The target is a halobacterial output domain-containing protein from Haloferacales, possibly a single domain of it.

Target sequence: MEASWSSGESTSLAVEILRKIARLEGDDVADLPPLGRTIDVEAVEQVAQTEGTRISFRYLGYEVVVADGQVAINDR

Starting nanobody, numbered sequentially along the chain: DVQLVESGGGLVQPGGSLRLSCAASGRTDDNAFMGWFRQAPGKAREFVVAITLGGITADAVSLEGRFTISRDNAKNTVYLQINSLRPEDTAVYYCASFHFRYDDDGEATPFADYWGQGTLVTVSS

Co-folded model of the target and the binder:
């Protein structure tokens, strides 16, 4: 299980975002378009390291909101 | 070389609204955030809100969503809408173009590549 999603990677926001959206889409994460195709993943991860900051963006028609290490996915 | 020009500051009553503009003259890094910081008298400059060219927004949670940013990419201009103004929002508001940089502890802090001159917002009591 070399490329499996490990529970020890719970702090990776990009992985968490894709995992949540894969569940909503009924897909495997590997089948989703790369997050970085439309989103600057590095910028998202940088802001996530900034205390007291909320980040928002859109992916696959969802609104993704990240604050205080928590990811919320809104349907829009 | 980039120049950031703010406009829209002024005197406003509590509960009011104000819209600030910042036009960039020149080319910024496509991955940079463009947005707003503020500095109240006797306080450190603090982050307010920012947006990237691709539409990622970031805002300070402590400001309770009262500060909204938008961007006109054709004009290379960002707008700050401030609602429900309070006297504690009195500050000089600075437009900035910036990136986040990691320090040795792995925390990211904003580092501005360019600053505007600032525009004063005063909320009367």
């Amino acid at each position: 299980m070399e490329a499996s999603w490990s529970s020890g990677e719970s702090t990776s926001l990009a992985v968490e975002i894709l995992r949540k959206i894969a569940r909503l889409e009924g897909d495997d994460v590997a089948d989703l378009p790369p997050l970085g195709r439309t989103i600057d993943v590095e910028a998202v991860e940088q802001v996530a390291q900034t205390e007291g900051t909320r980040i928002s963006f859109r992916y696959l028609g969802y609104e993704v909101v990240v604050a205080d290490g928590q990811v919320a996915i809104n349907d829009r | 070389d980039v120049q950031l020009v703010e406009s829209g500051g002024g005197l406003v009553q509590p509960g009011g609204s104000l819209r600030l503009s910042c036009a960039a003259s020149g080319r910024t890094d496509d991955n940079a955030f463009m947005g707003w910081f503020r500095q109240a008298p006797g306080k450190a400059r603090e982050f307010v809100v920012a947006i990237t060219l691709g539409g990622i927004t970031a805002d300070a949670v402590s400001l309770e969503g009262r500060f909204t940013i938008s961007r006109d990419n054709a004009k290379n201009t960002v707008y700050l809408q401030i609602n429900s103004l309070r006297p504690e929002d009195t500050a000089v508001y600075y437009c900035a173009s910036f990136h986040f940089r990691y320090d040795d502890d792995g925390e990211a802090t904003p580092f501005a590549d360019y600053w505007g001159q600032g525009t004063l917002v005063t909320v009367s009591s």

All structures and binding effects here are predicted by computation, and none is measured.

Problem 1. The binder's CDR3 Tyr102 rests against target Gln46 and Gln49, while its Glu107 grazes Gln49. What do Y102Q and E107T do?

Solution. Computed binding holds about level, so the starting design remains the parent, the running best. Both new residues only brush target Gln49, and binder Ala108 loses its backbone hydrogen bond to target Thr50. These lost contacts seem dispensable here.

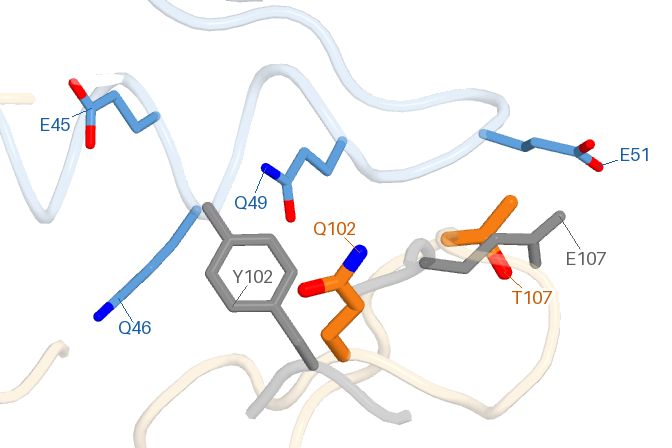
Y102Q and E107T near target Gln46 and Gln49, with old side chains gray, new ones orange and target residues blue. Only one of the repeated predictions is pictured each time, with dashes for its possible hydrogen bonds; the discussion ignores those that don't recur across predictions.

Problem 2. In CDR2, binder Asp59 meets target Arg54 through packing, a salt bridge and a backbone hydrogen bond. Binder Gly106 skims target Gln49. How do D59T and G106L fare?

Solution. The variant ranks lower and is dropped. Thr59 keeps only the backbone bond and Leu106 adds little, though binder Asn31 gains a hydrogen bond to target Asp40. Losing the salt bridge may matter, but neither edit is isolated.

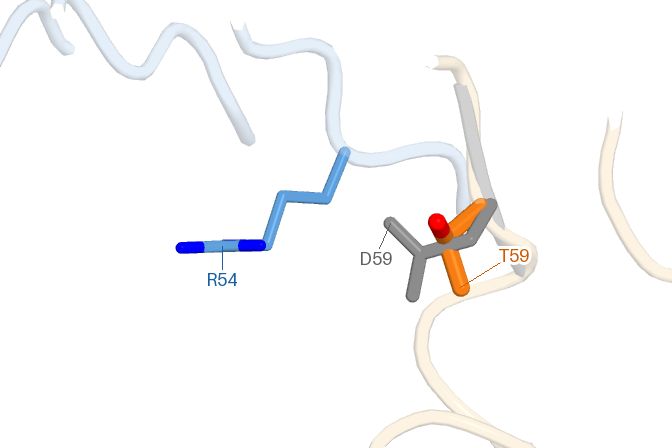
D59T beside target Arg54.

Problem 3. Binder Asn31, in CDR1, hardly reaches target Asp40, and binder Phe100 lies against helix residues Gln46 and Val47 of the target. What follows from N31Y with F100L?

Solution. Computed binding goes down, and the parent stays. Tyr31 finds no steady partner, and Leu100 retains only target Val47. The smaller leucine may cover the helix less well, though N31Y could also contribute.

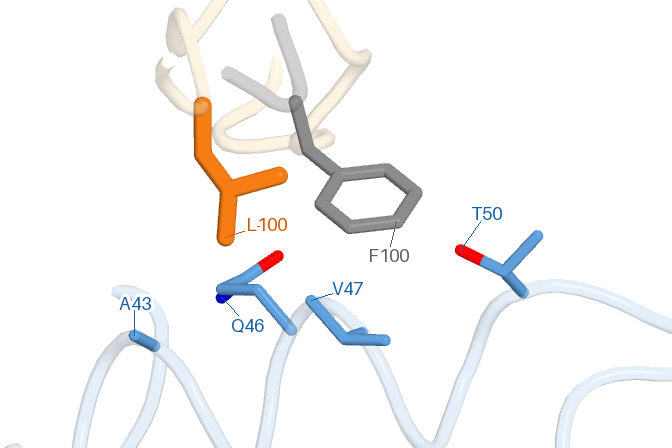
F100L near target Gln46 and Val47.

Problem 4. Binder Thr57 forms a backbone hydrogen bond with Ser56 in a target strand. What is the effect of T57I?

Solution. The predicted effect is positive, making this the parent. The bond persists, binder Ile56 gains target Val44, and binder Glu107 approaches the like-charged target Glu51. Isoleucine favors extended backbones and may help seat CDR2 along the strand.

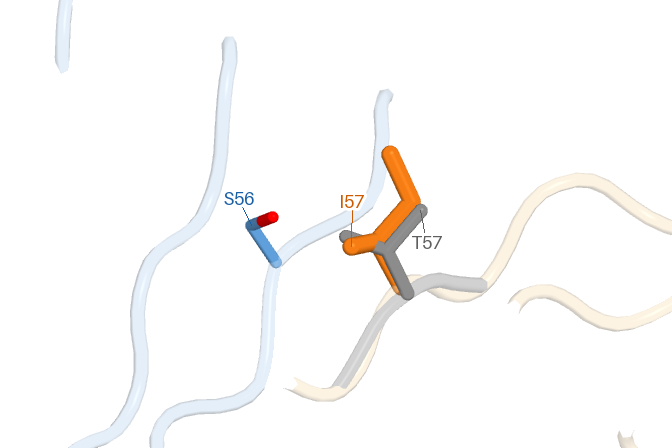
T57I beside target Ser56.

Problem 5. Binder Ile56 touches target Ile39, Asp40 and Val44, and the backbone of binder Ala108 bonds to target Thr50. Where do I56L and A108P rank?

Solution. They rank higher, and both carry forward. Leu56 nestles among target Val44, Ile55 and Phe57, while Pro108 trades the bond for packing against target Gln46 and Gln49. Binder Phe100 loses contact with target Thr50, and Glu107 moves away from target Glu51. A better hydrophobic fit is plausible, but either edit could be responsible.

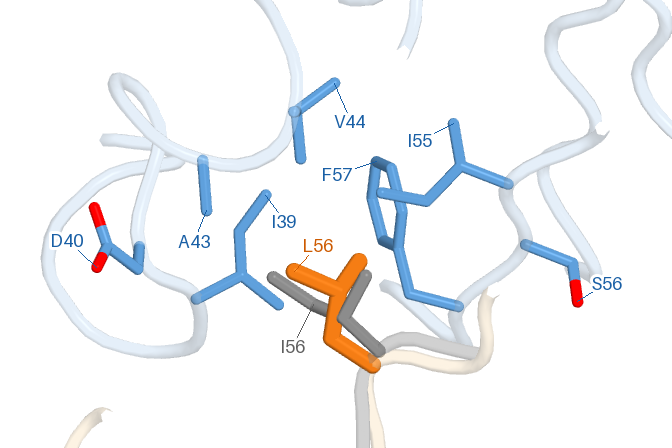
I56L among target Val44, Ile55 and Phe57.

Problem 6. Binder Asp59 still pairs with target Arg54, and binder Tyr102 touches target Gln46 and hydrogen-bonds to Gln49. What comes of D59Q and Y102S?

Solution. The ranking is essentially unchanged, so neither is kept. Gln59 holds only the backbone bond, and Ser102 has no lasting contact. Binder Pro108 gains a backbone bond to target Thr50, perhaps compensating. The salt bridge appears not to be indispensable.

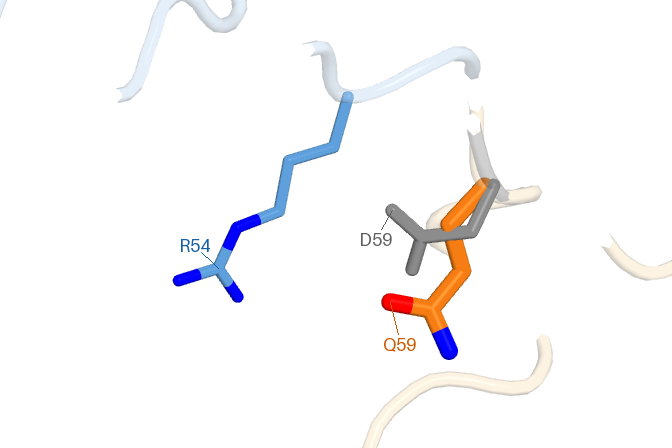
D59Q beside target Arg54.

Problem 7. Binder Leu56 sits against target Val44, Ile55 and Phe57, and binder Ile57 bonds to the backbone of target Ser56. How does L56V with I57M compare?

Solution. This pair is inferior by the score and is discarded. Met57 preserves the bond, while Val56 gains target Ile39 but loses Phe57. Valine may be too short, although the methionine could share the blame.

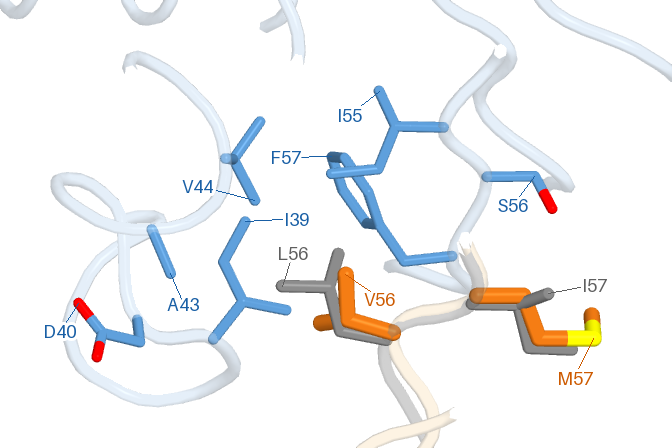
L56V and I57M near target Val44, Ser56 and Phe57.

Problem 8. With binder Leu56 in that same hydrophobic patch, what does L56W do?

Solution. Computed binding goes down sharply, so leucine stays. Trp56 touches the same target residues plus Ile39 and Ala43. Wider contact need not mean a better fit: the bulky ring probably strains the surrounding interface.

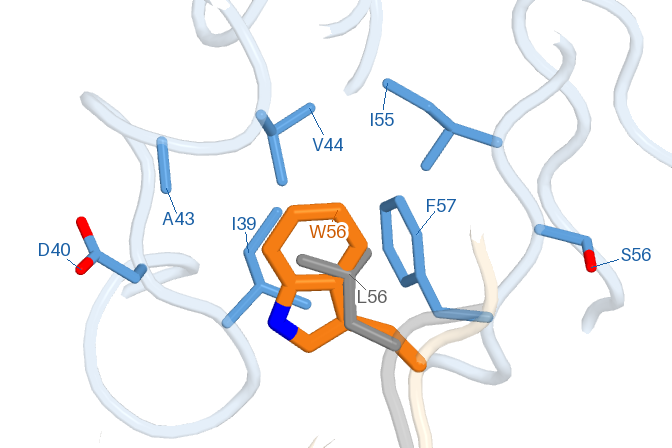
L56W among target Ile39, Ala43, Val44, Ile55 and Phe57.

Problem 9. Binder Gly55 brushes target Ser56 and Phe57, and binder Ile57 makes its backbone bond to Ser56. What happens with G55F and I57L?

Solution. The predicted effect is neutral, and the parent stands. Phe55 remains peripheral and Leu57 keeps the bond, suggesting that neither side chain engages the target much.

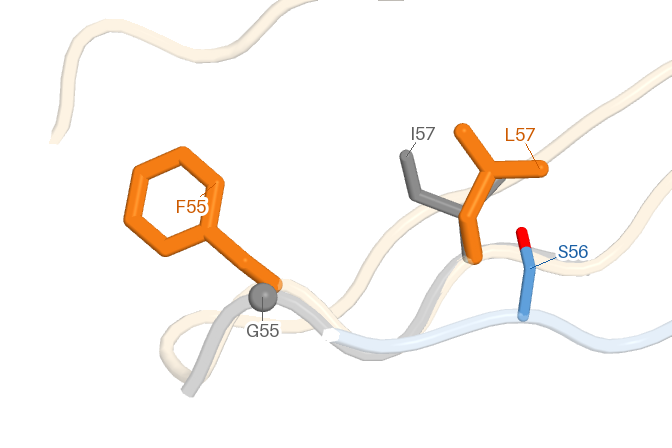
G55F and I57L near target Ser56.

Problem 10. Binder Asp104, in CDR3, has no stable target contact. How does D104S fare?

Solution. It ranks about level and is not adopted. Ser104 also stays clear of the target, which likely explains the indifference.

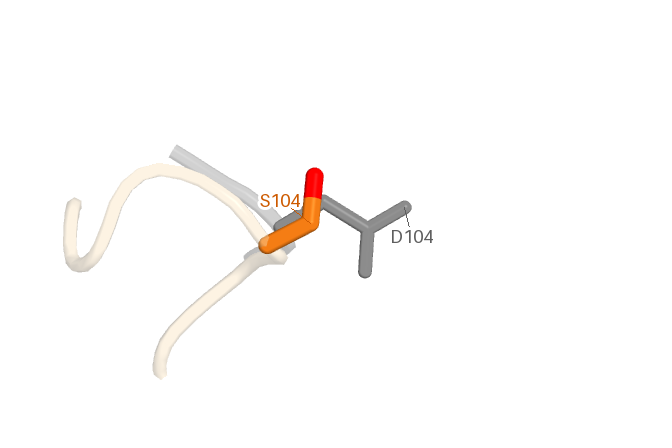
D104S, with no target residue close enough to draw.

Problem 11. Binder Asp59 holds target Arg54, and binder Tyr102 meets target Gln46 and Gln49. What results from D59P and Y102F?

Solution. The variant ranks far lower and is set aside. Its placement is too uncertain to read contacts from. Proline lacks the backbone NH used in strand pairing, a likely cause since the earlier edits at 59 preserve the backbone bond. The loss of the tyrosine hydroxyl is not tested separately.

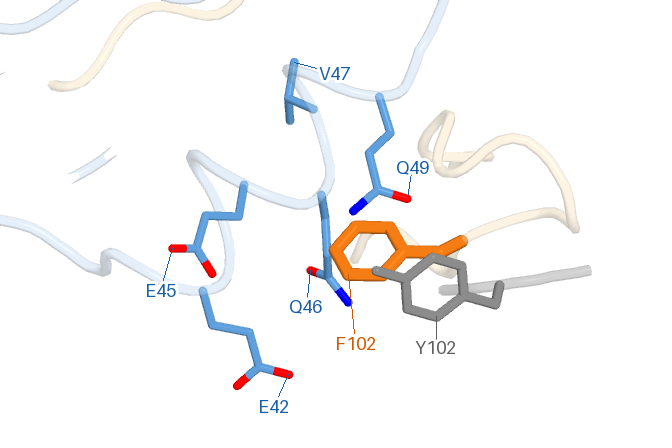
Y102F near target Gln46 and Gln49, with the variant laid onto the parent's pose.

Problem 12. Binder Pro108 leans on target Gln46 and Gln49. What does P108S do?

Solution. Computed binding goes up, and this step supplies the new parent. Ser108 hydrogen-bonds to target Gln46, including its backbone, and to Thr50, while binder Phe100 regains Thr50. A small hydroxyl side chain seems well suited to this polar end of the helix.

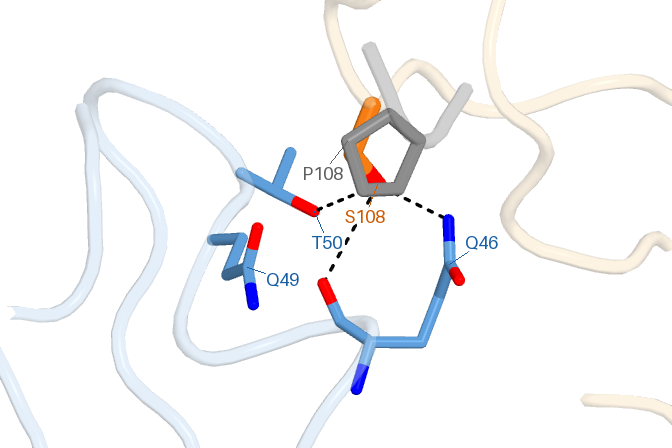
P108S near target Gln46, Gln49 and Thr50.

Problem 13. Binder Asp59 forms its salt bridge with target Arg54, and binder Ser108 bonds to target Gln46 and Thr50. Where do D59N and S108R rank?

Solution. They are far inferior by the score, leaving the parent in place. Asn59 keeps just the backbone bond, Arg108 makes contact without serine's hydrogen bonds, and binder Tyr102 loses target Gln46. Since step 6 tolerates losing the salt bridge, arginine is the likelier cause.

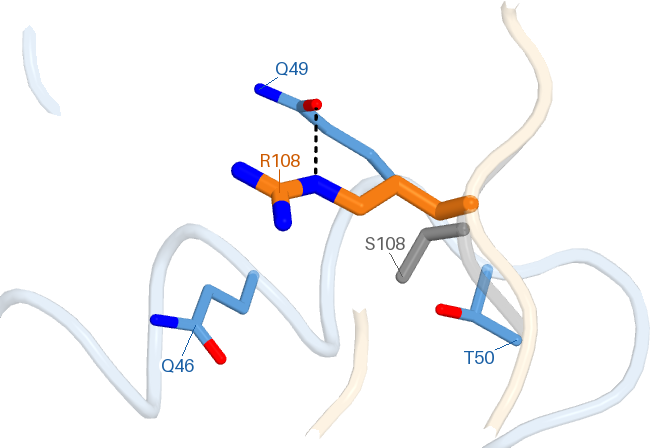
S108R near target Gln46 and Thr50.

Problem 14. Binder Gly55 skims target Ser56 and Phe57, and binder Phe98 has no steady target partner. What is the effect of G55R and F98I?

Solution. The pair ranks higher and joins the parent. Arg55 still only grazes the target, and Ile98 has no lasting contact, so the contacts do not explain the gain.

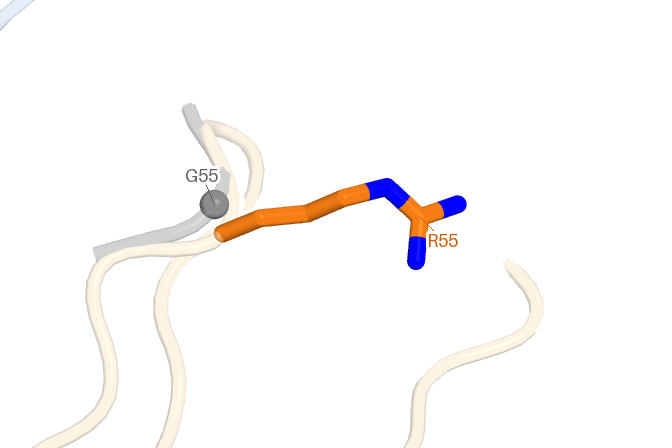
G55R, with no target residue close enough to draw.

Problem 15. In CDR1, binder Phe33 lies against target Val47 and Ile55, while binder Ser108 bonds to target Gln46 and Thr50. How do F33Y and S108K fare?

Solution. The predicted effect is strongly negative, and both are dropped. Tyr33 loses target Ile55, and Lys108 keeps packing but hydrogen-bonds only through its backbone, to target Thr50. As in step 13, a long cationic residue may fit poorly at 108, though tyrosine's hydroxyl could also disturb nonpolar packing.

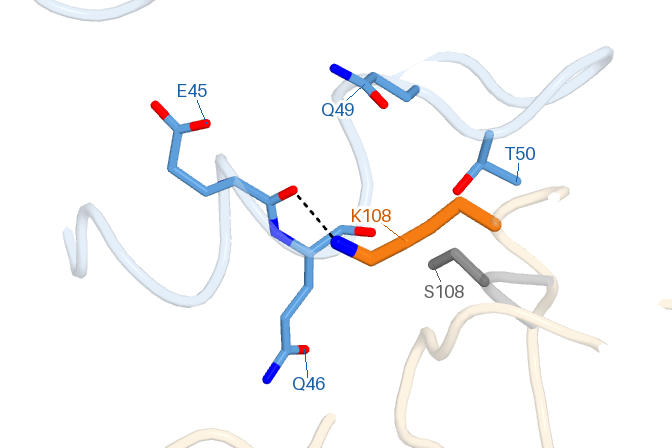
S108K near target Gln46 and Thr50.

Problem 16. Binder Asn31 makes only glancing contact with target Asp40. What does N31L do?

Solution. Computed binding goes down, so asparagine stays. Leu31 is equally marginal, and the contacts offer no clear explanation.

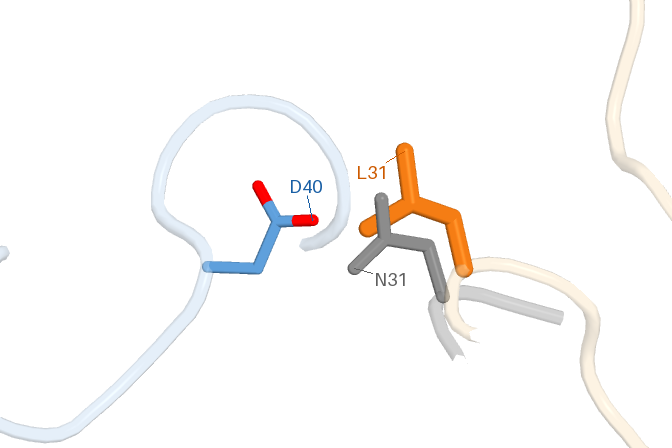
N31L near target Asp40.

The best design comes from step 14 and ranks far higher than the start, with a confidently predicted interface. Relative to the start, it carries G55R, I56L, T57I, F98I and A108S.

Final sequence: DVQLVESGGGLVQPGGSLRLSCAASGRTDDNAFMGWFRQAPGKAREFVVAITLGRLIADAVSLEGRFTISRDNAKNTVYLQINSLRPEDTAVYYCASIHFRYDDDGESTPFADYWGQGTLVTVSS

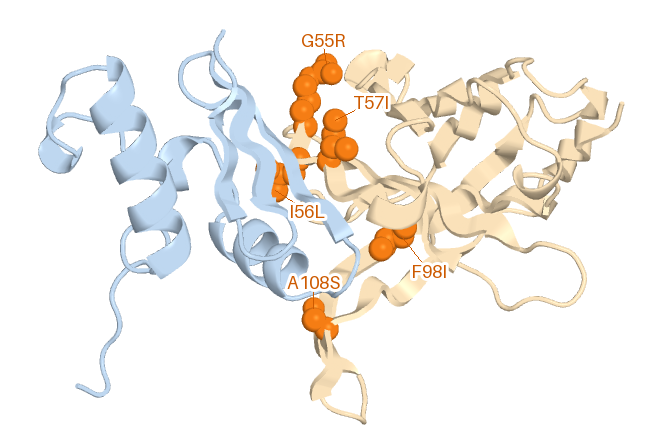
The final complex, with the target pale blue, the binder pale orange and the changed side chains as orange spheres.

The predictions favor a binder that pairs its backbone with the target's strand edge, using positions 57, 59 and 61 to meet target Ser56, Arg54 and Gly52. Isoleucine or leucine suits 57, and Asp59 adds a salt bridge that appears helpful at most, not essential. A medium-sized hydrophobic residue, leucine, fits at 56 against target Ala43, Val44, Ile55 and Phe57, while binder Phe33 and Phe100 cover target Val47. At 108, a small serine bonds to target Gln46 and Thr50, with binder Tyr102 a more replaceable neighbor.

The predictions disfavor tryptophan at 56 and leucine at 31. On the weaker evidence of paired edits, they also argue against proline at 59, arginine or lysine at 108, and smaller side chains at 56 or 100.